# Side-chain replacements in a nanobody against a DUF2513 protein

Target, a DUF2513 domain-containing protein from Rhodobacterales (possibly one domain of it): MPKRDLERLRAILFKAESIDINEDDYVSGYIDMMSDLSAEDAYQLLLMRDAGLIEGKDAGLGLFRITNAGHDFLDAVRDEGIWEKTKSRIVKAGGSATLDVVKEIAVSLISRAVLG

Starting binder, a 125-residue nanobody: QVQLQESGGGTVQPGGSLKLSCSAAPERTSSIIAMGWFRQAPGQEREFVAGIISVGSKTYYADSVKGRFTISRDNAMNAVYLQMNSVKAEDTAVYYCAAVTSVRNLSGADAYDYWGQGTQVTVSS

Here is the predicted structure of the unmutated complex.
């Protein structure tokens, strides 16, 4: 059974952020990622839609927009130092976490840097 | 490389208000994770005043300024503001803007890797 792959999920979101809105359907705000989408990538897209990070009826085919929650998630895990520490905490806690928990860990690490 | 520039400092009467601004430029290739304000009065150590992280715009305040100061951010302009209300004489200090651009194994003020030049705030009658 396919599993949540946090590295792949994060890489897909970064790639999606770099893609311009589809000019033929600019009203939806959807991007088109269909041409380079693997089956593993499609599964991560479906998981991200389930979590509200992306929106689109055909998101598993690579047609979607990133939601505000998706942008917040990306911002939380964008820094490589934060990302490495977040992964380390997940491994120490048993090796899995929901996307909400991943974001909470990352925000906690950022907050500790701000406050000292 | 980030350059921080503060503005808005000056003289204000006790009980008055002042708004400080800090802009980050030229920042195109790396993300600012967090921005904050510190202050230093003559003969004192630099102290944390307020901070804001980029994710969800979560804010943090020193106890001495809670309820009087508000930190805010303009994501489009990559700028941060400090609204200072109900100012007191003990708020007199040089105020520094600072930014965190990468997480390192450092804490407190040392976690901030970029600093502005400072702007003087003087609270006097």
């Amino acid at each position: 059974m396919p599993k949540r792959d946090l590295e792949r999920l994060r890489a897909i979101l970064f790639k999606a952020e770099s893609i311009d809105i589809n000019e033929d359907d600019y009203v939806s705000g959807y991007i088109d990622m269909m041409s380079d989408l693997s089956a593993e990538d499609a599964y991560q897209l479906l998981l991200m839609r389930d979590a509200g990070l992306i929106e689109g009826k055909d998101a598993g085919l690579g047609l979607f927009r990133i939601t505000n929650a998706g942008h917040d998630f990306l911002d939380a895990v964008r820094d490589e130092g934060i990302w490495e520490k977040t992964k380390s905490r997940i491994v120490k806690a048993g090796g899995s976490a929901t996307l909400d928990v991943v974001k909470e860990i990352a925000v906690s690490l950022i907050s500790r840097a701000v406050l000292g | 490389q980030v350059q921080l520039q503060e503005s808005g400092g000056g003289t204000v009467q006790p009980g008055g208000s002042l708004k400080l601004s800090c802009s980050a430029a030229p920042e195109r290739t790396s993300s600012i994770i967090a921005m904050g304000w510190f202050r230093q009065a003559p003969g004192q150590e630099r102290e944390f005043v307020a901070g804001i992280i980029s994710v969800g715009s979560k804010t943090y305040y020193a106890d001495s300024v809670k309820g009087r100061f508000t930190i805010s951010r303009d994501n489009a302009m990559n700028a941060v503001y400090l609204q200072m209300n109900s100012v007191k004489a003990e708020d007199t200090a040089v105020y520094y803007c600072a930014a965190v651009t990468s997480v390192r194994n450092l804490s407190g003020a040392d976690a901030y890797d970029y600093w502005g030049q400072g702007t003087q705030v003087t609270v006097s009658s």

The site lay mainly on two helical stretches of the target. One included D72, D75, A76, R78, G81, I82 and K85, with D79 in an intervening loop. The other included K103, V107, I110, S111, A113, V114 and L115, followed by the terminal G116. Residues were numbered sequentially along each chain, not by an antibody scheme.

All structures and binding changes were computed, and none was measured experimentally. Each round modified the best design so far, called the reference, and was compared with it. The first reference was the starting nanobody, which could not be placed reliably on the target, so its contacts were unknown.

## Round 1: V to F at position 55, G to T at position 108

A CDR2 valine became aromatic, and a CDR3 glycine gained a branched side chain. The variant ranked lower. Its placement was also uncertain, and the effects of the two replacements could not be separated.

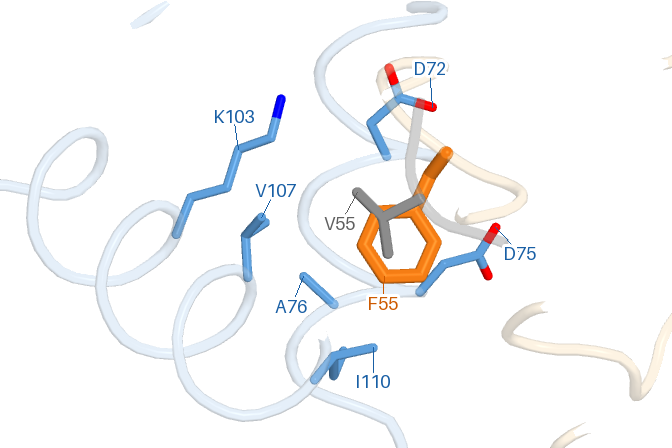
V to F at position 55, with target D72, D75, A76 and V107; in close-ups the old side chain is gray, the new one orange and target residues blue. The close-ups each come from a single predicted structure, whose polar contacts are dashed; the discussion ignores those that don't recur across predictions.

## Round 2: A to L at position 34

Enlarging this CDR1 alanine gave a poorer predicted binder. No dependable binding mode emerged, so contacts offered no explanation.

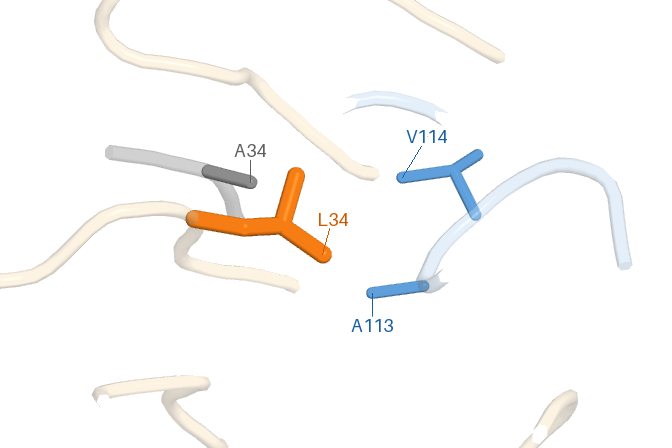
A to L at position 34, with target A113 and V114.

## Round 3: I to G at position 33

This replacement removed a hydrophobic side chain from CDR1. The design ranked lower and remained without a settled orientation. Lost nonpolar surface or added loop flexibility may have contributed.

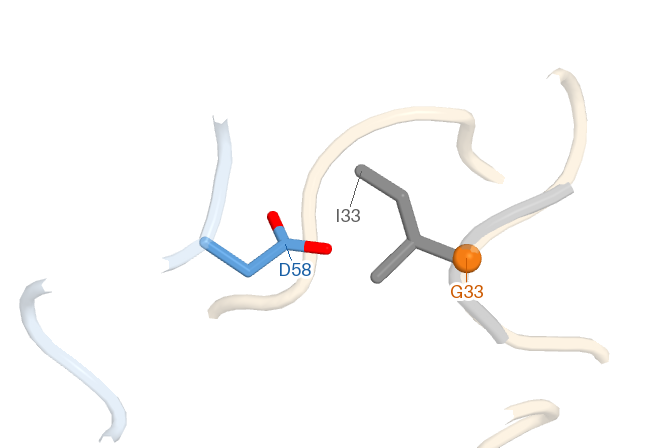
I to G at position 33, with target D58 and the old binder superimposed on the new pose.

## Round 4: R to G at position 104, Y to R at position 112

CDR3 lost an arginine at one position and gained one in place of an aromatic ring at another. The pair was predicted to destabilize the complex, whose geometry was still too uncertain to show why.

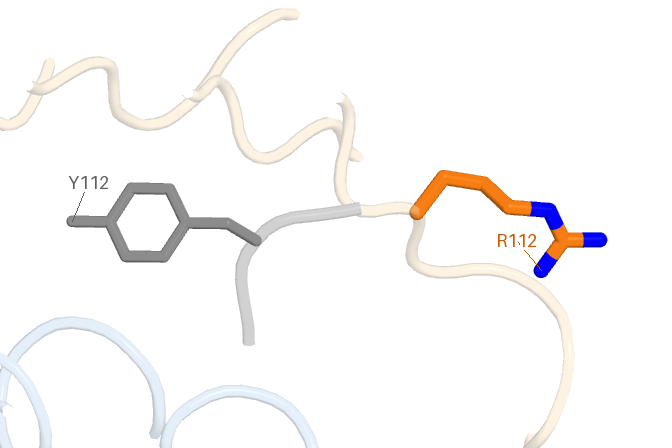
Y to R at position 112, with the old binder superimposed on the new pose and no target residue close enough to draw.

## Round 5: A to Q at position 111, Y to K at position 112

Two adjacent CDR3 residues received long, polar side chains. The result was a poorer predicted binder with no trustworthy placement. As in round 4, a positive charge at position 112 accompanied a decline, but it was not tested alone.

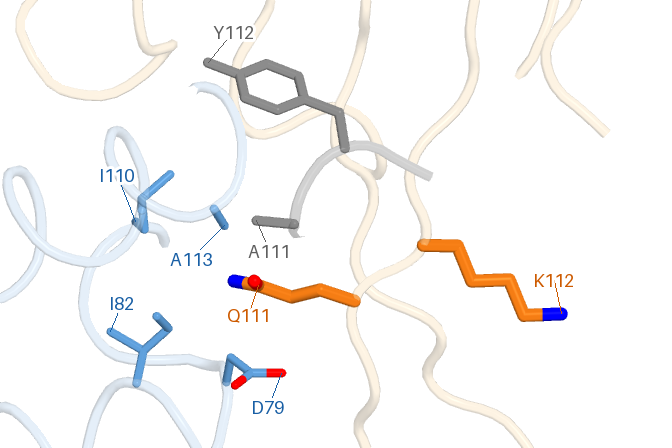
A to Q at position 111 and Y to K at position 112, with target D79, I82, I110 and A113 and the old binder superimposed on the new pose.

## Round 6: Y to R at position 60

A CDR2 tyrosine with no established contacts became arginine. The ranking was essentially unchanged, and the replacement was not kept. R60 lay against target L115 and hydrogen-bonded to the backbone of L115 and G116. Arginine suits exposed backbone oxygens, but these bonds brought no predicted advantage.

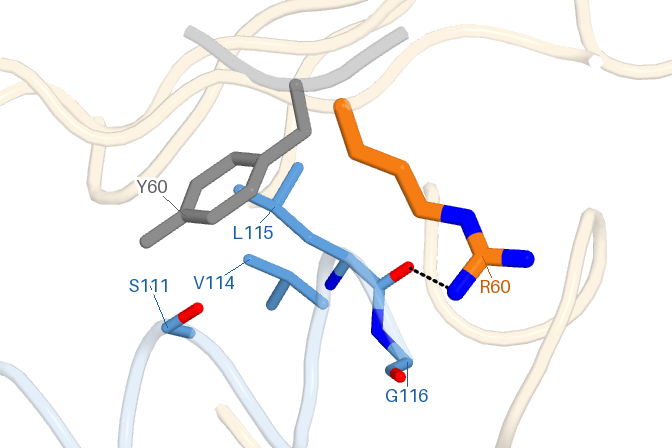
Y to R at position 60, with target S111, V114, L115 and G116.

## Round 7: S to L at position 102, N to M at position 105

Two polar CDR3 residues became hydrophobic. This variant ranked lower and could not be positioned with confidence. Added hydrophobicity was evidently not sufficient at these positions.

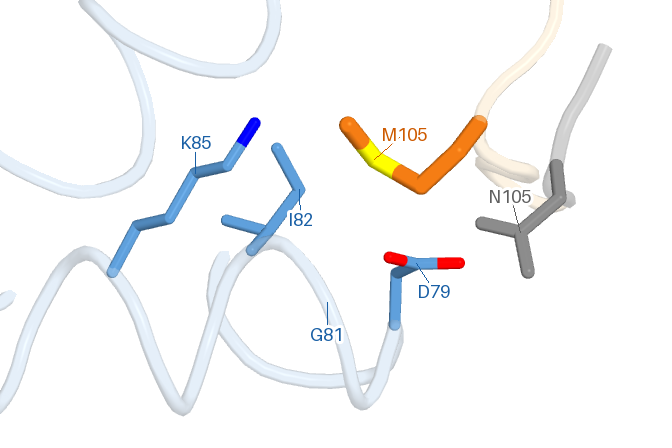
N to M at position 105, with target D79, G81, I82 and K85 and the old binder superimposed on the new pose.

## Round 8: I to W at position 33, Y to S at position 60

A large ring entered CDR1 while another left CDR2. Together the replacements were predicted to destabilize the complex. The binding mode remained unresolved, and the starting nanobody was still the reference.

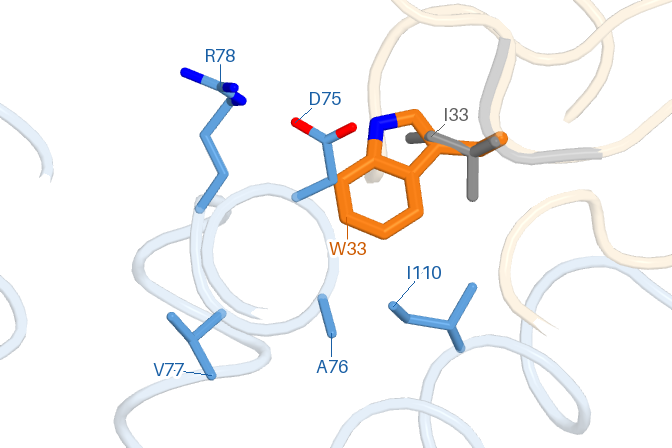
I to W at position 33, with target D75, A76, R78 and I110 and the old binder superimposed on the new pose.

## Round 9: I to M at position 33, V to Y at position 103

Two branched residues, neither with known contacts, became a flexible methionine in CDR1 and a tyrosine in CDR3. The design ranked far higher and became the reference.

The nanobody now had a defined interface. M33 rested against target D79 and I110. Y103 covered target G81, I82 and K85, and its backbone hydrogen-bonded to D79. Glycine leaves room on a helix for a flat ring, while isoleucine and the hydrocarbon stem of lysine offer nonpolar surface. The pair probably anchored the binder across both helical stretches, although their separate contributions were unknown.

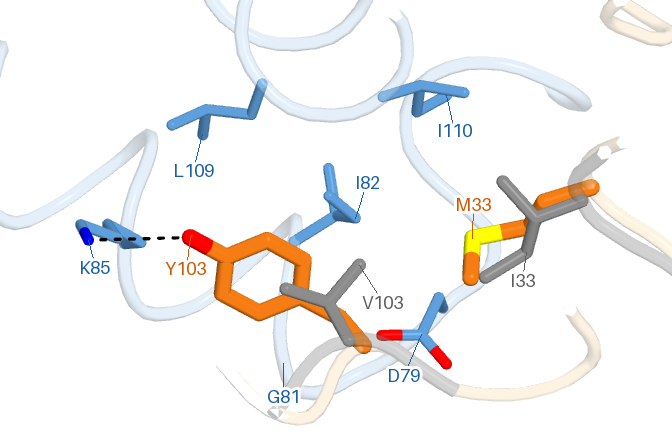
V to Y at position 103 and I to M at position 33, with target D79, G81, I82, K85 and I110.

## Round 10: V to Y at position 55, S to N at position 102

In the reference, binder V55 nestled among target D72, D75, A76 and V107, whereas S102 only grazed D79. Replacing both gave a poorer predicted binder.

Y55 hydrogen-bonded to target K103 and lay against K103 and V107, but lost the contacts with D72, D75 and A76. N102 remained peripheral, and binder V100 picked up contact with target I110. The ring may have been too large for the recess that held valine.

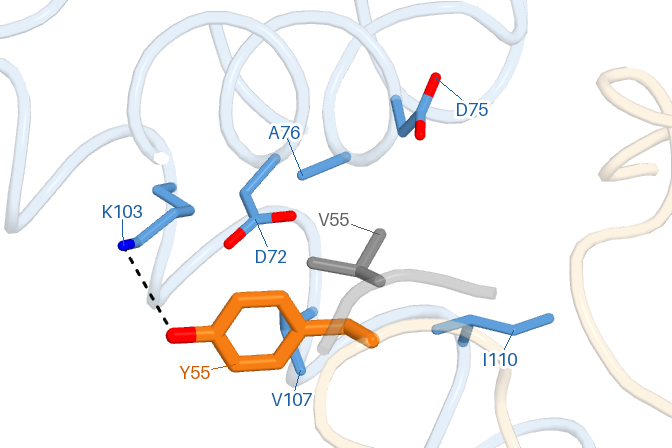
V to Y at position 55, with target D72, D75, A76, K103 and V107.

## Round 11: K to Q at position 58, Y to F at position 112

K58 in CDR2 had no consistent target contact. Y112 sat against target V114 and hydrogen-bonded to its backbone. The double replacement was predicted to stabilize the complex and was carried forward.

F112 retained the contact with V114 without the hydrogen bond, and Q58 just brushed target V107. Binder I53, Y103 and S107 gained contact with target S111, L109 and A113, respectively. Binder F48 lost contact with target L115, and Y60 lost a hydrogen bond to target S111. A purely nonpolar ring may have suited V114, but removing the charge at position 58 could also have helped.

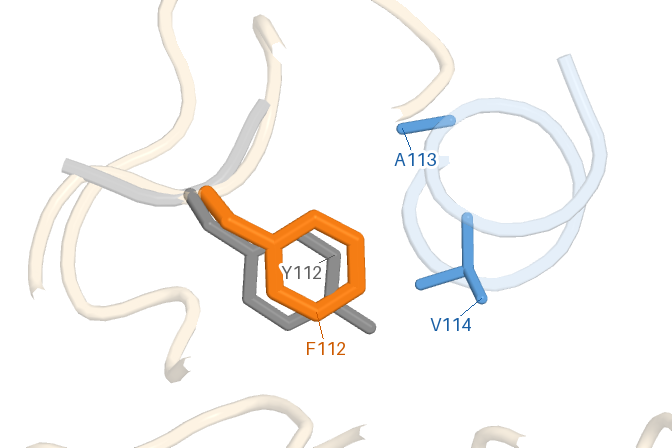
Y to F at position 112, with target A113 and V114.

## Round 12: Y to R at position 60, L to I at position 106

Y60 lay across target S111 and L115, and L106 in CDR3 made marginal contact with A113. With both replaced, the design ranked lower.

R60 touched L115 and hydrogen-bonded to its backbone but no longer covered S111. I106 remained marginal. Contacts from binder Y103 to target L109 and from S107 to A113 disappeared, as did a hydrogen bond from N105 to target K85. Because arginine had been neutral in round 6, its cost may have depended on an established interface, or I106 may have disturbed CDR3.

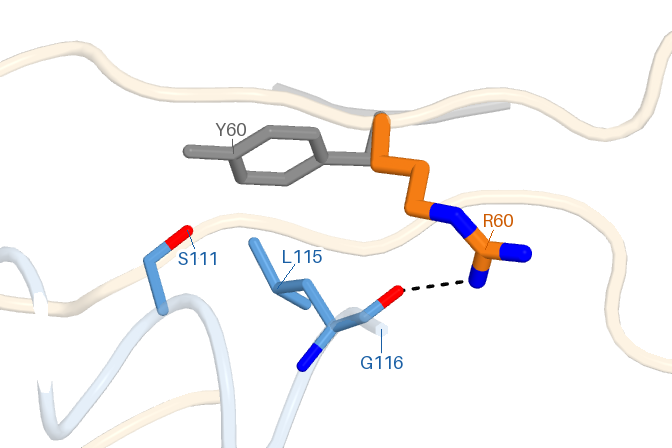
Y to R at position 60, with target S111, L115 and G116.

## Round 13: V to S at position 55, S to Y at position 102

V55 still occupied the recess formed by target D72, D75, A76 and V107, and S102 skimmed D79. The variant was a far poorer predicted binder.

S55 hydrogen-bonded to the D72 backbone and touched D75 and A76, but did not reach V107. Y102 barely engaged D79 despite its size. Binder F48 regained target L115, while the Y103 contact with L109 and the N105 bond to K85 were lost. Serine probably left the recess underfilled, though Y102 may have shared responsibility.

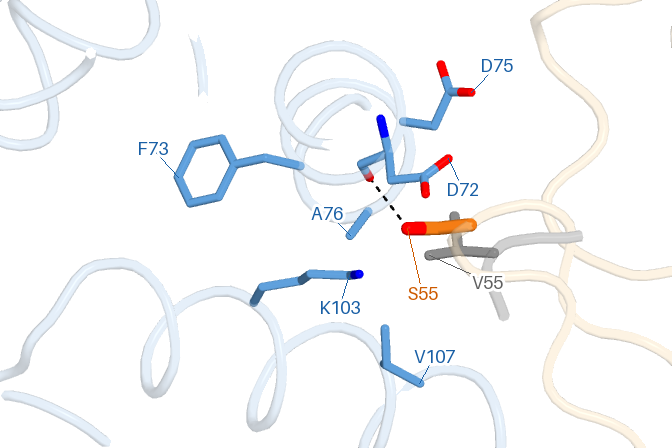
V to S at position 55, with target D72, D75, A76 and V107.

## Round 14: V to F at position 100

V100 in CDR3 made no persistent contact with the target. Phenylalanine here ranked higher, and this design became the reference.

F100 reached target I110, A113 and V114, a nonpolar patch on one helical face. Binder M33 also gained contact with target I82, while Y103 lost L109. As the only replacement, F100 accounted for the gain, probably by filling a gap that valine could not span.

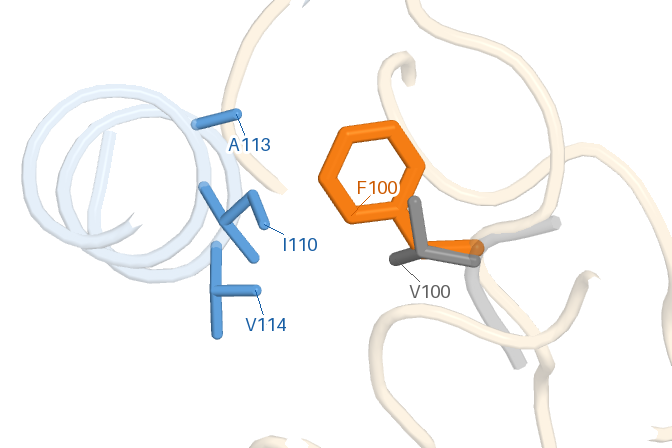
V to F at position 100, with target I110, A113 and V114.

## Round 15: S to N at position 102

S102, still at the fringe of target D79, was replaced alone. The ranking held about level, and serine was retained.

N102 was equally peripheral, and binder F48 took up contact with target V114 as F100 lost it. Although obtained with a later reference, this neutral result suggested that Y55 had caused the decline in round 10.

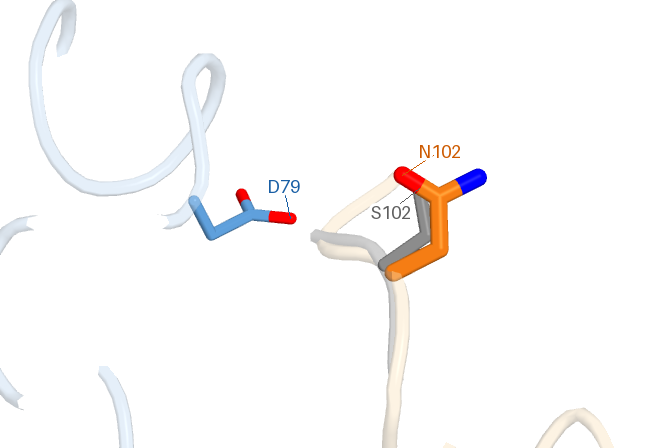
S to N at position 102, with target D79.

## Round 16: G to V at position 51, S to V at position 107

G51 in CDR2 had no stable contact, while binder S107 touched target A113 and G116. Introducing valine at both positions produced a better predicted binder, which was kept.

V51 met target V114, and binder V107 preserved the contacts with A113 and G116. The bond from binder N105 to target K85 and a contact from binder A111 to target A113 were lost. Burying more of the nonpolar helix end probably outweighed these losses, but neither valine was tested alone.

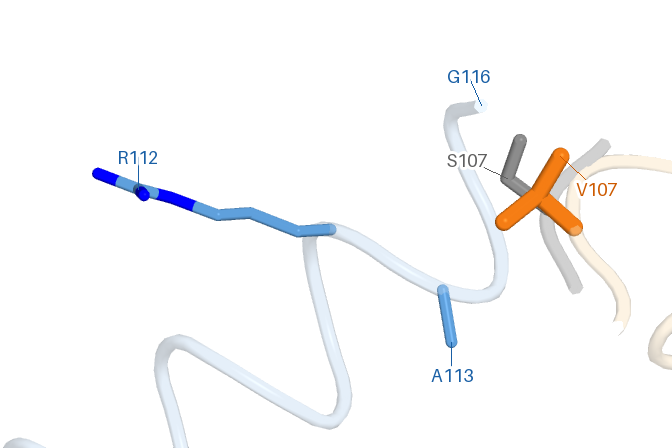
S to V at position 107, with target R112, A113 and G116.

## The resulting design

The round 16 design was the best overall. It ranked far higher than the start and had a confidently predicted interface, carrying the replacements M33, V51, Q58, F100, Y103, V107 and F112.

Final sequence: QVQLQESGGGTVQPGGSLKLSCSAAPERTSSIMAMGWFRQAPGQEREFVAVIISVGSQTYYADSVKGRFTISRDNAMNAVYLQMNSVKAEDTAVYYCAAFTSYRNLVGADAFDYWGQGTQVTVSS

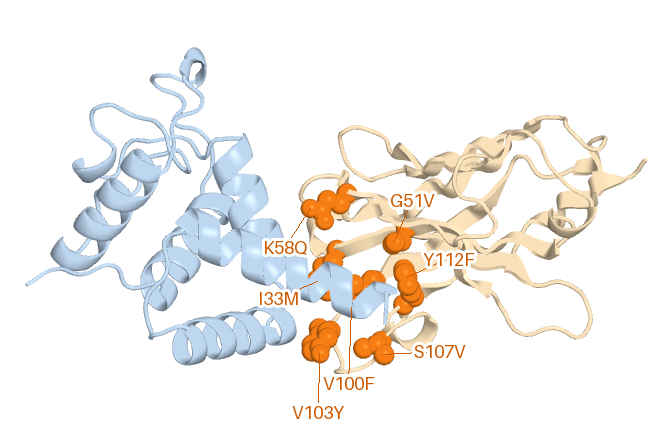
The final complex, with the target pale blue, the binder pale orange and side chains that differ from the start as orange spheres.

## What the predictions favored for this target

The predictions favored close nonpolar coverage of the target's C-terminal helix, especially I110, A113, V114 and L115. Aromatic rings suited binder positions 100 and 112, with F100 the only gain traced to a single replacement. Compact aliphatic side chains at binder positions 51, 53 and 107 added to this surface. Framework F48 and CDR2 Y60 covered target L115, and binder G108 formed a backbone-to-backbone hydrogen bond with target A113.

The other helical stretch was held by a flexible hydrophobic residue at binder position 33, against target D79, I82 and I110, and by a tyrosine at position 103 over target G81, I82 and K85. Position 55 appeared to need a small, branched hydrophobic side chain between target A76 and V107.

The predictions disfavored designs with a ring or serine at binder position 55, glycine or tryptophan at 33, or a positive charge at 112, although most of these came with a second replacement. Position 102 offered little contact. New hydrogen bonds from side chains at positions 55 and 60 never raised the ranking, so the predictions gave no reason to trade well-fitted nonpolar contact for them.